# A nanobody against a mannose-1-phosphate guanyltransferase C-terminal domain

The starting design was a nanobody modelled against loops of a metazoan mannose-1-phosphate guanyltransferase C-terminal domain-containing protein. Every structure and binding verdict here came from computation, not experiment.

Target: MSLLAQELSLKMRSTILKDAVIKSNSWLESCIVGWRCCVGKWVRMEGTTVLGEDVIVKDEMYINGGQVLPHKSIATSVPEPQIIM

Starting nanobody: QVKLQESGGGLVQPGESLTLSCAVSVRIDDNRKDGWYRQAPGKQREMVASINSKGRTVYLDSVKGRFTVSRDNTKNTVKLQMNSLKPEDTAIYYCNADIIREDDFDDYWGQGTQVTVSS

Modelled complex:
Amino acid sequence: MSLLAQELSLKMRSTILKDAVIKSNSWLESCIVGWRCCVGKWVRMEGTTVLGEDVIVKDEMYINGGQVLPHKSIATSVPEPQIIM
Amino acid sequence: QVKLQESGGGLVQPGESLTLSCAVSVRIDDNRKDGWYRQAPGKQREMVASINSKGRTVYLDSVKGRFTVSRDNTKNTVKLQMNSLKPEDTAIYYCNADIIREDDFDDYWGQGTQVTVSS
Repeated sequence: MSLLAQELSLKMRSTILKDAVIKSNSWLESCIVGWRCCVGKWVRMEGTTVLGEDVIVKDEMYINGGQVLPHKSIATSVPEPQIIM
Repeated sequence: QVKLQESGGGLVQPGESLTLSCAVSVRIDDNRKDGWYRQAPGKQREMVASINSKGRTVYLDSVKGRFTVSRDNTKNTVKLQMNSLKPEDTAIYYCNADIIREDDFDDYWGQGTQVTVSS
């Protein structure tokens, strides 16, 4: 792992809406991150994951195809597509 | 060094009520999101209820109408009123707070308190 990758987060084909925070070492692919979301460290999101506004994703979570309703918090990984209500 | 301390857990019969309380060690005027999570034996941890800095609440579907989360900023406490308790509500309940700043946020957890609803 290069020094450049330790402090950076990758955002490929992803839309990050206003005031969202994505902490270091996270990897986002094909995701929509809603307004004021907080994405923790070492998070991997993919599979057309959509975070509603004001969602918090705790550190080290993996989300594959999660559709997360606004104001929810994710403290357990979502390994397969589902709606988090 | 924010510390969270839960209290109010215990053993109750189905249909009874409990109030959980979470004391937050320092006053926080920042944008914050407080919440209650639970984990039953052999199950994944799940969000039960949350309340943001503007007072908006969100609940797990299975507890809607039975549980109420509230925050008293004067006493720096977060409470979970649990009514009509069922055996499936048995779990360790954890208090959680996220303190949100412009480009960062910090995540704090309590140690948990056991709630047991006899079957």

Numbering runs sequentially along each chain, without an antibody scheme. The nanobody's CDR3 laid Phe105 across target Val21, Lys23, Cys38, Val39 and Gly40, while its Asn96, Asp98 and Asp107 gathered around target Lys58. From CDR1, Lys33 hydrogen-bonded to the backbone of target Asp54, His71 and Lys72. CDR2 covered target His71 and Lys72, and the framework reached target Ala75 and Thr76.

Each design mutated the nanobody and was compared with the incumbent, the best design up to that point.

## CDR2 and the base of CDR3

Lys54→Glu + Ile99→Val changed two nanobody residues with no steady target contact. The pair was scored as beneficial for predicted binding and became the incumbent. Neither new residue engaged the target, but nanobody Asn52 gained a hydrogen bond to target Asp54, while nanobody Lys33 lost one to target Ser73. Any benefit was probably indirect and could not be assigned to either mutation.

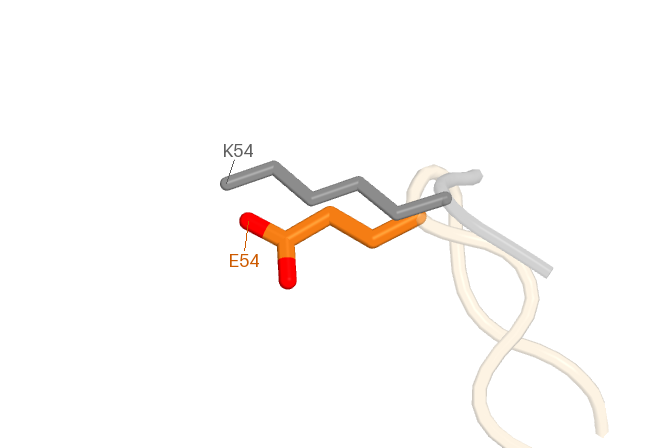
Lys54→Glu, with the old side chain gray and the new one orange; target residues, blue in these close-ups, are too distant to appear. Here and below, any dashes link polar atoms that lie close in one sampled model; the discussion ignores those that don't recur across predictions.

Asp98→Val replaced a residue that lay against target Ile56 and formed a salt bridge with target Lys58. Taken on its own, it appeared to disfavor predicted binding strongly. No reliable pose emerged. Valine cannot pair with a lysine's charge, and in this background that pairing may have helped hold the loop.

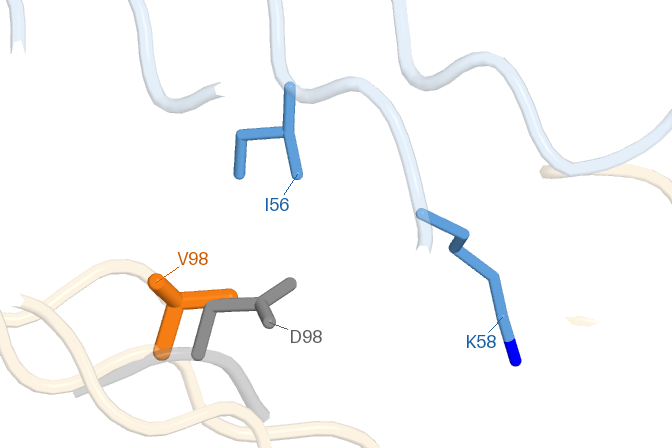
Asp98→Val beside target Ile56 and Lys58.

Arg56→Tyr altered a residue resting on target His71. Against the incumbent, it won on predicted binding and was carried forward. Tyrosine kept the contact, and nanobody Lys33 gained a salt bridge with target Asp54. A flat aromatic ring plausibly made a steadier partner for histidine than a flexible, charged chain.

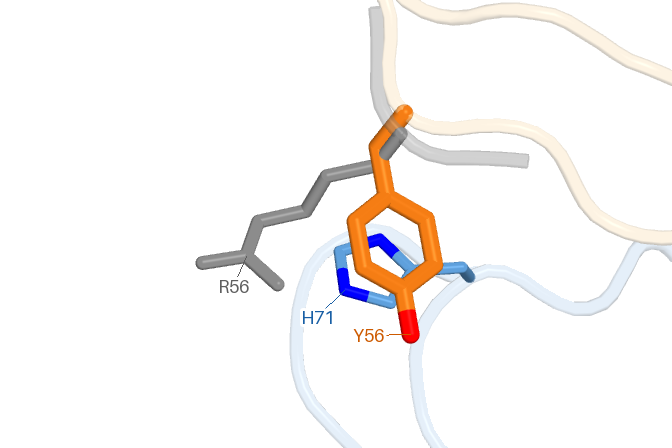
Arg56→Tyr beside target His71.

## Around target Lys58

In Ser50→Asn + Asn96→Asp + Ile100→Phe, the old serine grazed target His71, the asparagine hydrogen-bonded to target Lys58, and the isoleucine leaned on target Cys38. The predicted effect on binding was strongly negative. Yet nanobody Asn50 bonded to target Ser73, Asp96 formed a salt bridge with target Lys58, and Phe100 touched target Cys38 and Ile56. Meanwhile nanobody Phe105 lost its packing on target Lys23, Cys38 and Val39, which may have outweighed the gains.

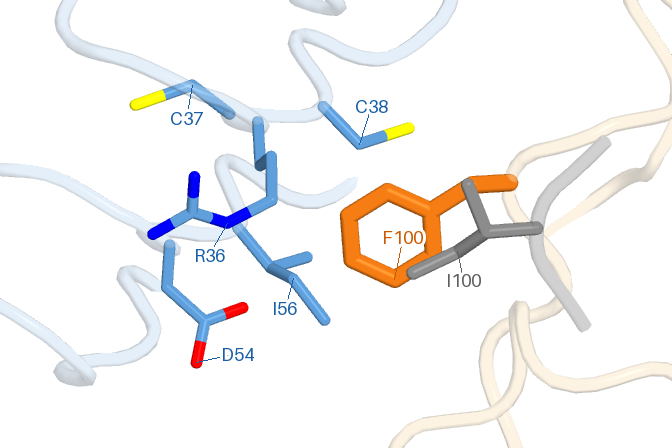
Ile100→Phe among target Arg36, Cys37, Cys38, Asp54 and Ile56.

Lys33→Arg + Asn96→Asp changed both the lysine that held target Asp54, Ile56 and His71 and the asparagine bonded to target Lys58. The computed verdict on binding was severely detrimental. The model found no dependable placement, and this design alone could not separate the two mutations.

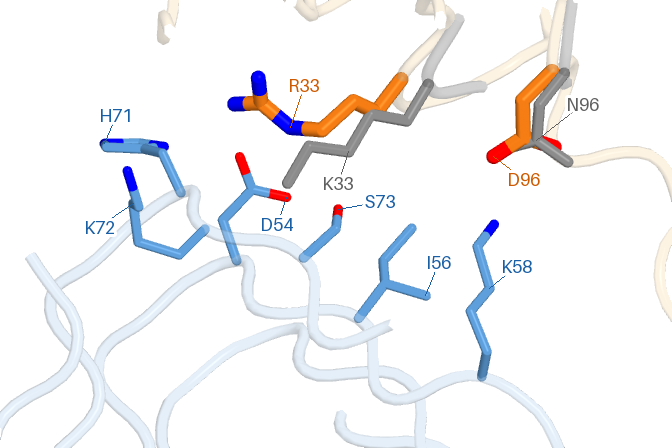
Lys33→Arg + Asn96→Asp, laid onto the incumbent's pose, near target Asp54, Ile56, Lys58 and His71.

Asn96→Asp then altered only that hydrogen-bonding partner of target Lys58. By itself, it appeared to disfavor predicted binding sharply. The pose was again uncertain, so this mutation could have sufficed to sink both preceding designs. An acid facing a lysine looks attractive, but nanobody Asp98 and Asp107 were already there, and another negative charge may have crowded them.

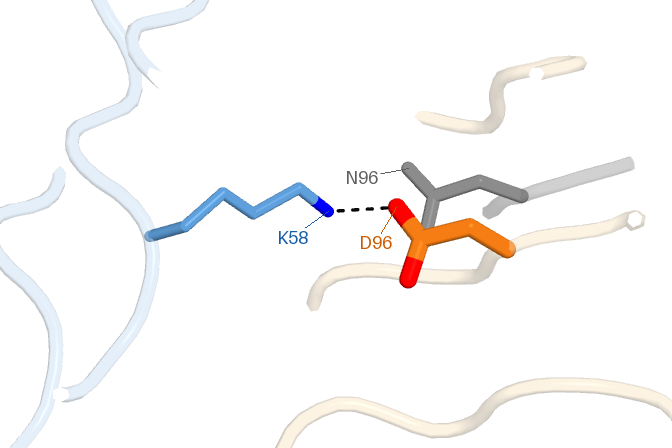
Asn96→Asp beside target Lys58.

## The tip of CDR3

Asp104→Tyr replaced a residue that now only brushed target Val21 and Lys23. Against the incumbent, it lost on predicted binding. Tyrosine just reached target Val21, and nanobody Phe105 came off target Gly40. The ring apparently unsettled its neighbor without finding a surface of its own.

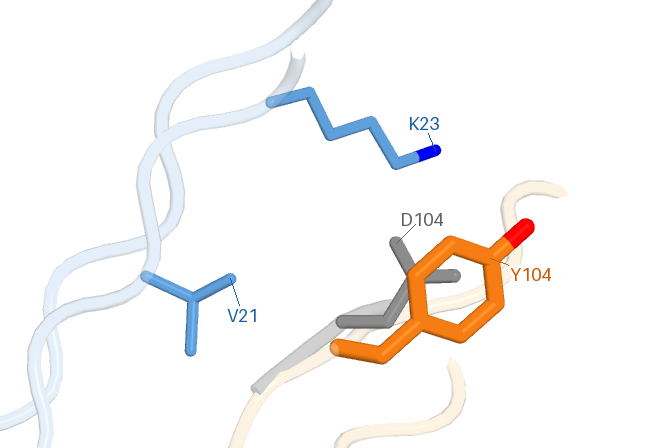
Asp104→Tyr near target Val21 and Lys23.

Phe105→Tyr added a hydroxyl to the ring spanning target Val21, Lys23 and Cys38 through Gly40. The modelled effect on binding was negative. Tyrosine kept the backbone hydrogen bond to target Lys23 and reached target Ile56, but left target Val21 and Val39. Accommodating the polar group probably drew the ring away from those hydrophobic residues.

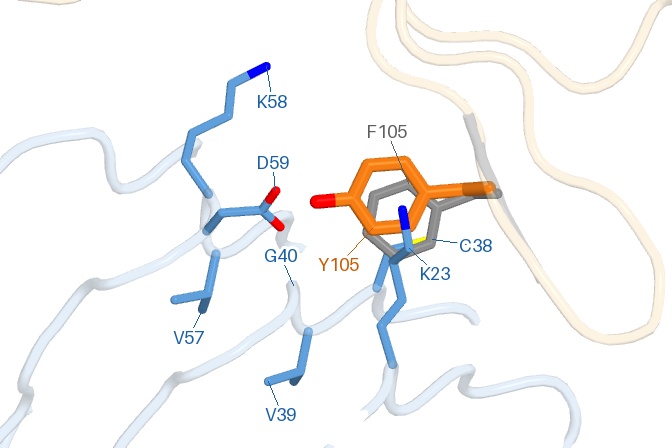
Phe105→Tyr among target residues including Lys23, Cys38, Val39 and Gly40.

## Across the three loops

Asn52→His + Tyr56→Thr + Asp98→Gln changed the nanobody's partners for target Asp54, for His71, and for Ile56 and Lys58, respectively. The variant was scored as highly detrimental to predicted binding. It had no trustworthy pose. Disturbing several separate footholds at once may have been too much, though no single culprit could be identified.

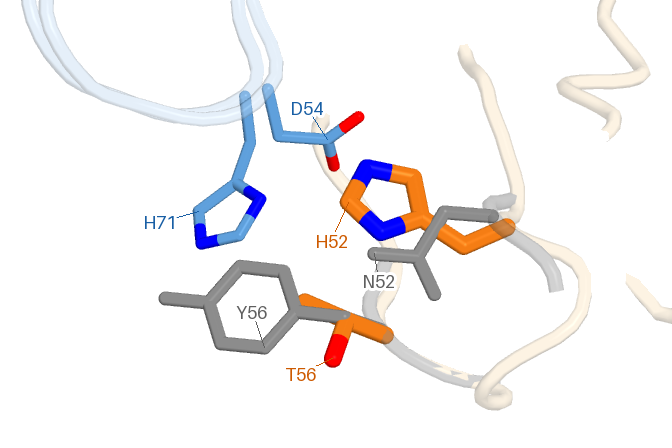
Asn52→His + Tyr56→Thr from this design, laid onto the incumbent's pose, near target Asp54 and His71.

Lys33→Pro + Asp104→Glu replaced the lysine reaching target Asp54, Ile56 and His71, and the aspartate skimming target Val21 and Lys23. Together, they appeared to disfavor predicted binding heavily. The nanobody could not be placed with confidence. Proline has neither lysine's reach nor its charge, making it the likelier, though unproven, cause.

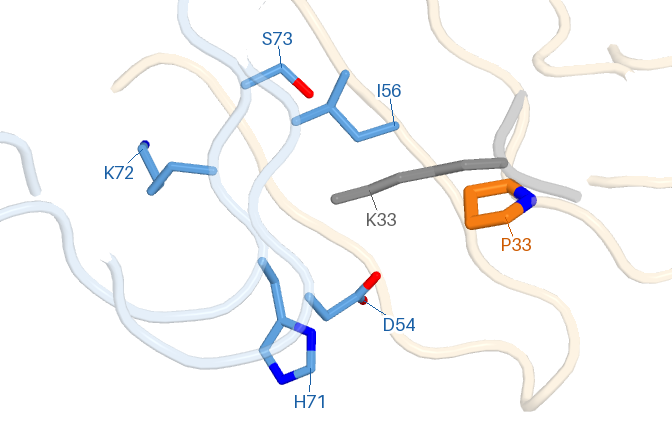
Lys33→Pro, laid onto the incumbent's pose, near target Asp54, Ile56, His71, Lys72 and Ser73.

Ile100→Phe + Asp104→Gln + Asp107→Gln altered a contact with target Cys38, a light touch on target Val21 and Lys23, and a salt bridge with target Lys58. Against the incumbent, it lost badly on predicted binding. No settled pose resulted. Both the missing charges and the added bulk were plausible reasons.

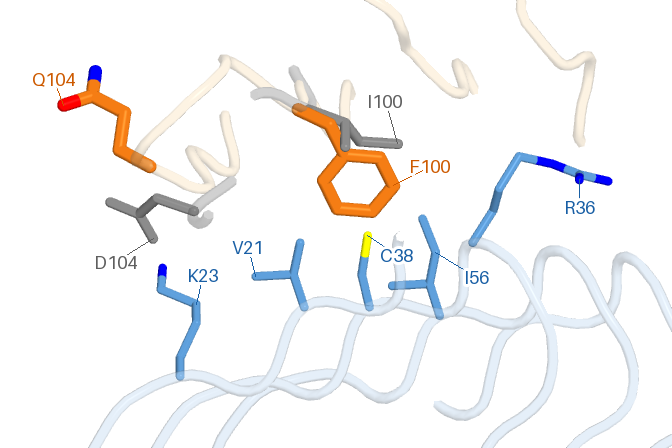
Ile100→Phe + Asp104→Gln from this design, laid onto the incumbent's pose, near target Val21, Lys23, Cys38 and Ile56.

## The surface around target His71

Lys33→Arg + Val58→Ile enlarged the lysine bound to target Asp54, Ile56 and His71, and the valine lying on target His71 and Lys72. The predicted effect on binding was negative. Both kept those contacts, and arginine added a hydrogen bond to target Ser73. However, nanobody Met47 lost its contact with target Ser73, as did nanobody Trp109 with target Lys58, perhaps because the extra bulk eased the framework away.

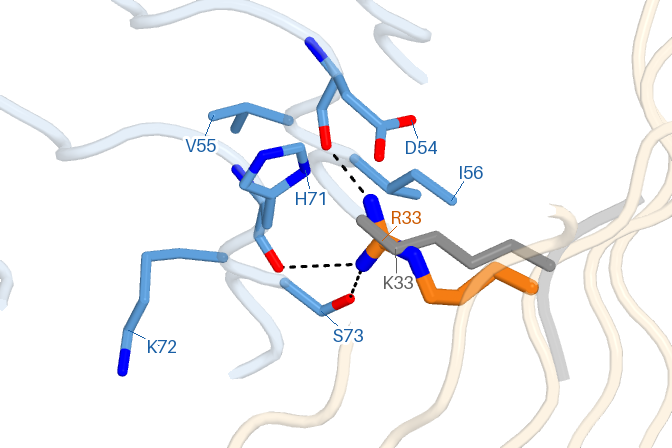
Lys33→Arg among target Asp54, Ile56, His71, Lys72 and Ser73.

Tyr56→Glu exchanged the ring resting on target His71 for an acid. Its computed verdict on binding was detrimental. Glutamate hydrogen-bonded to the histidine but no longer lay against it, suggesting that covering this residue was worth more than a polar bond.

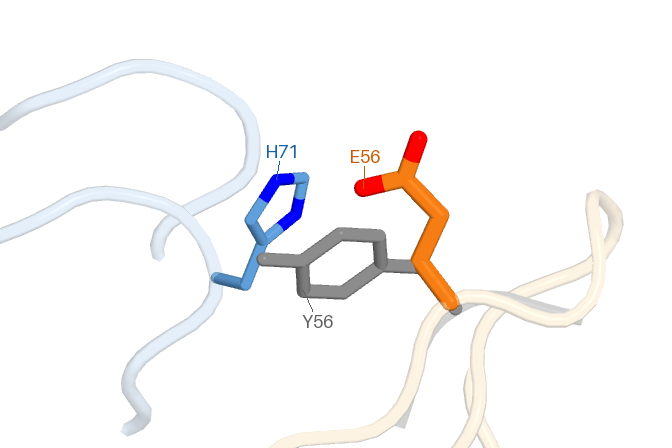
Tyr56→Glu beside target His71.

Val58→Glu + Arg101→Pro changed the valine on target His71 and Lys72, and an arginine at the fringe of target Val21. As a pair, they appeared to disfavor predicted binding greatly. The model offered no convincing pose. A charge in a packed position or a proline constraining CDR3 could each have been responsible.

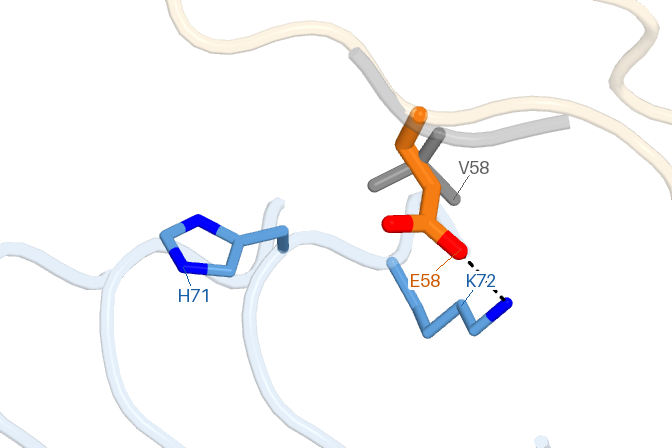
Val58→Glu beside target His71 and Lys72.

## Target Asp54, Ile56 and their surroundings

Lys33→Arg + Asp98→Val + Glu102→Pro replaced the lysine at target Asp54, Ile56 and His71, the aspartate at target Ile56 and Lys58, and a glutamate glancing off target Val21. Against the incumbent, it won on predicted binding, and all three mutations were kept. Arginine retained lysine's contacts and bonded to target Ser73, valine stayed on target Ile56 without the salt bridge, and proline made no lasting contact. Some packing was lost at target Gly40, Ser73 and Thr76.

The contacts did not fully explain the gain. Asp98→Val had fared very poorly alone, and Lys33→Arg had appeared only in losing designs. Perhaps proline stiffened CDR3 while arginine secured the pose, making the salt bridge dispensable.

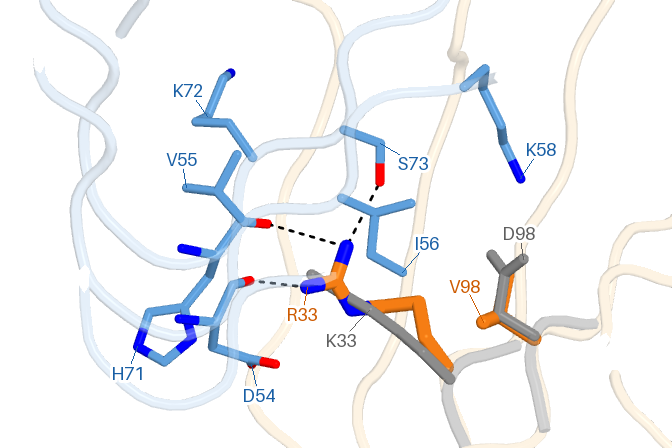
Lys33→Arg + Asp98→Val from this design, near target Asp54, Ile56, Lys58, His71 and Ser73.

Arg33→Tyr + Tyr59→Ala + Ile100→Asp removed the arginine's network with target Asp54, Ile56, His71 and Ser73, a faint touch on target Lys72, and packing on target Cys38. The predicted effect on binding was strongly negative. No credible pose remained. Losing the positive charge and putting an acid at a hydrophobic contact were both reasonable suspects.

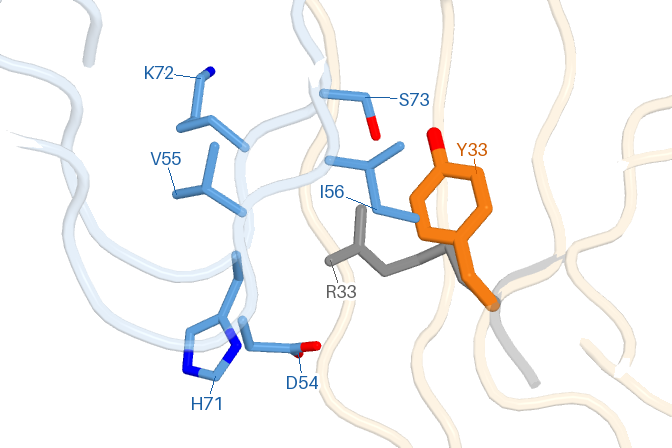
Arg33→Tyr, laid onto the incumbent's pose, near target Asp54, Ile56, His71 and Ser73.

Tyr56→Arg restored the starting residue in place of the ring on target His71. It was scored as markedly detrimental to predicted binding. The pose shifted, and the arginine formed a salt bridge with target Glu53 while approaching the like charge of target Arg36. Nanobody Arg33 lost its salt bridge with target Asp54, and nanobody Asn96 its bond to target Lys58. Arginine had sat on the histidine earlier, so the shift probably depended on the intervening mutations.

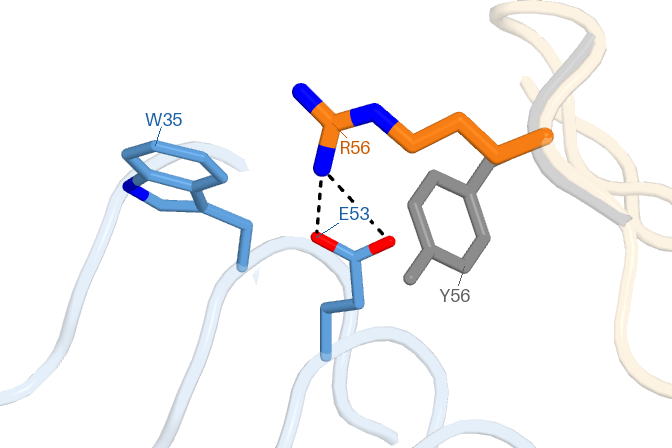
Tyr56→Arg, with the old binder laid onto the new pose, near target Trp35 and Glu53.

## What the target wants

The best design carried Lys33→Arg + Lys54→Glu + Arg56→Tyr + Asp98→Val + Ile99→Val + Glu102→Pro. Its predicted binding was far better than the start's, with moderate confidence in the modelled interface.

Final nanobody: QVKLQESGGGLVQPGESLTLSCAVSVRIDDNRRDGWYRQAPGKQREMVASINSEGYTVYLDSVKGRFTVSRDNTKNTVKLQMNSLKPEDTAIYYCNAVVIRPDDFDDYWGQGTQVTVSS

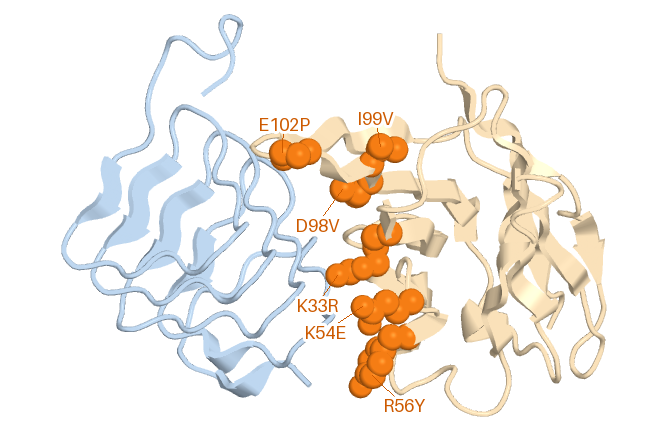
The final complex, with the target pale blue, the nanobody pale orange and the side chains that differ from the start as orange spheres.

The predictions favored a long, positive side chain at nanobody position 33, reaching target Asp54 and the backbone of target His71. They favored tyrosine at nanobody 56 and a compact valine at 58 to cover that histidine. In CDR3, they favored Phe105 on the patch around target Val21 and Val39, with Asp104 beside it and Ile100 on target Cys38. Target Lys58 was best served by the nanobody's neutral Asn96 and acidic Asp107. The evidence for nanobody positions 33, 58, 100 and 107 came only from combined mutations.

The predictions argued against aspartate at nanobody 96, tyrosine at 104 or 105, and glutamate or arginine at 56. Valine at nanobody 98 was favored only in the company of Arg33 and Pro102, and should not be introduced alone.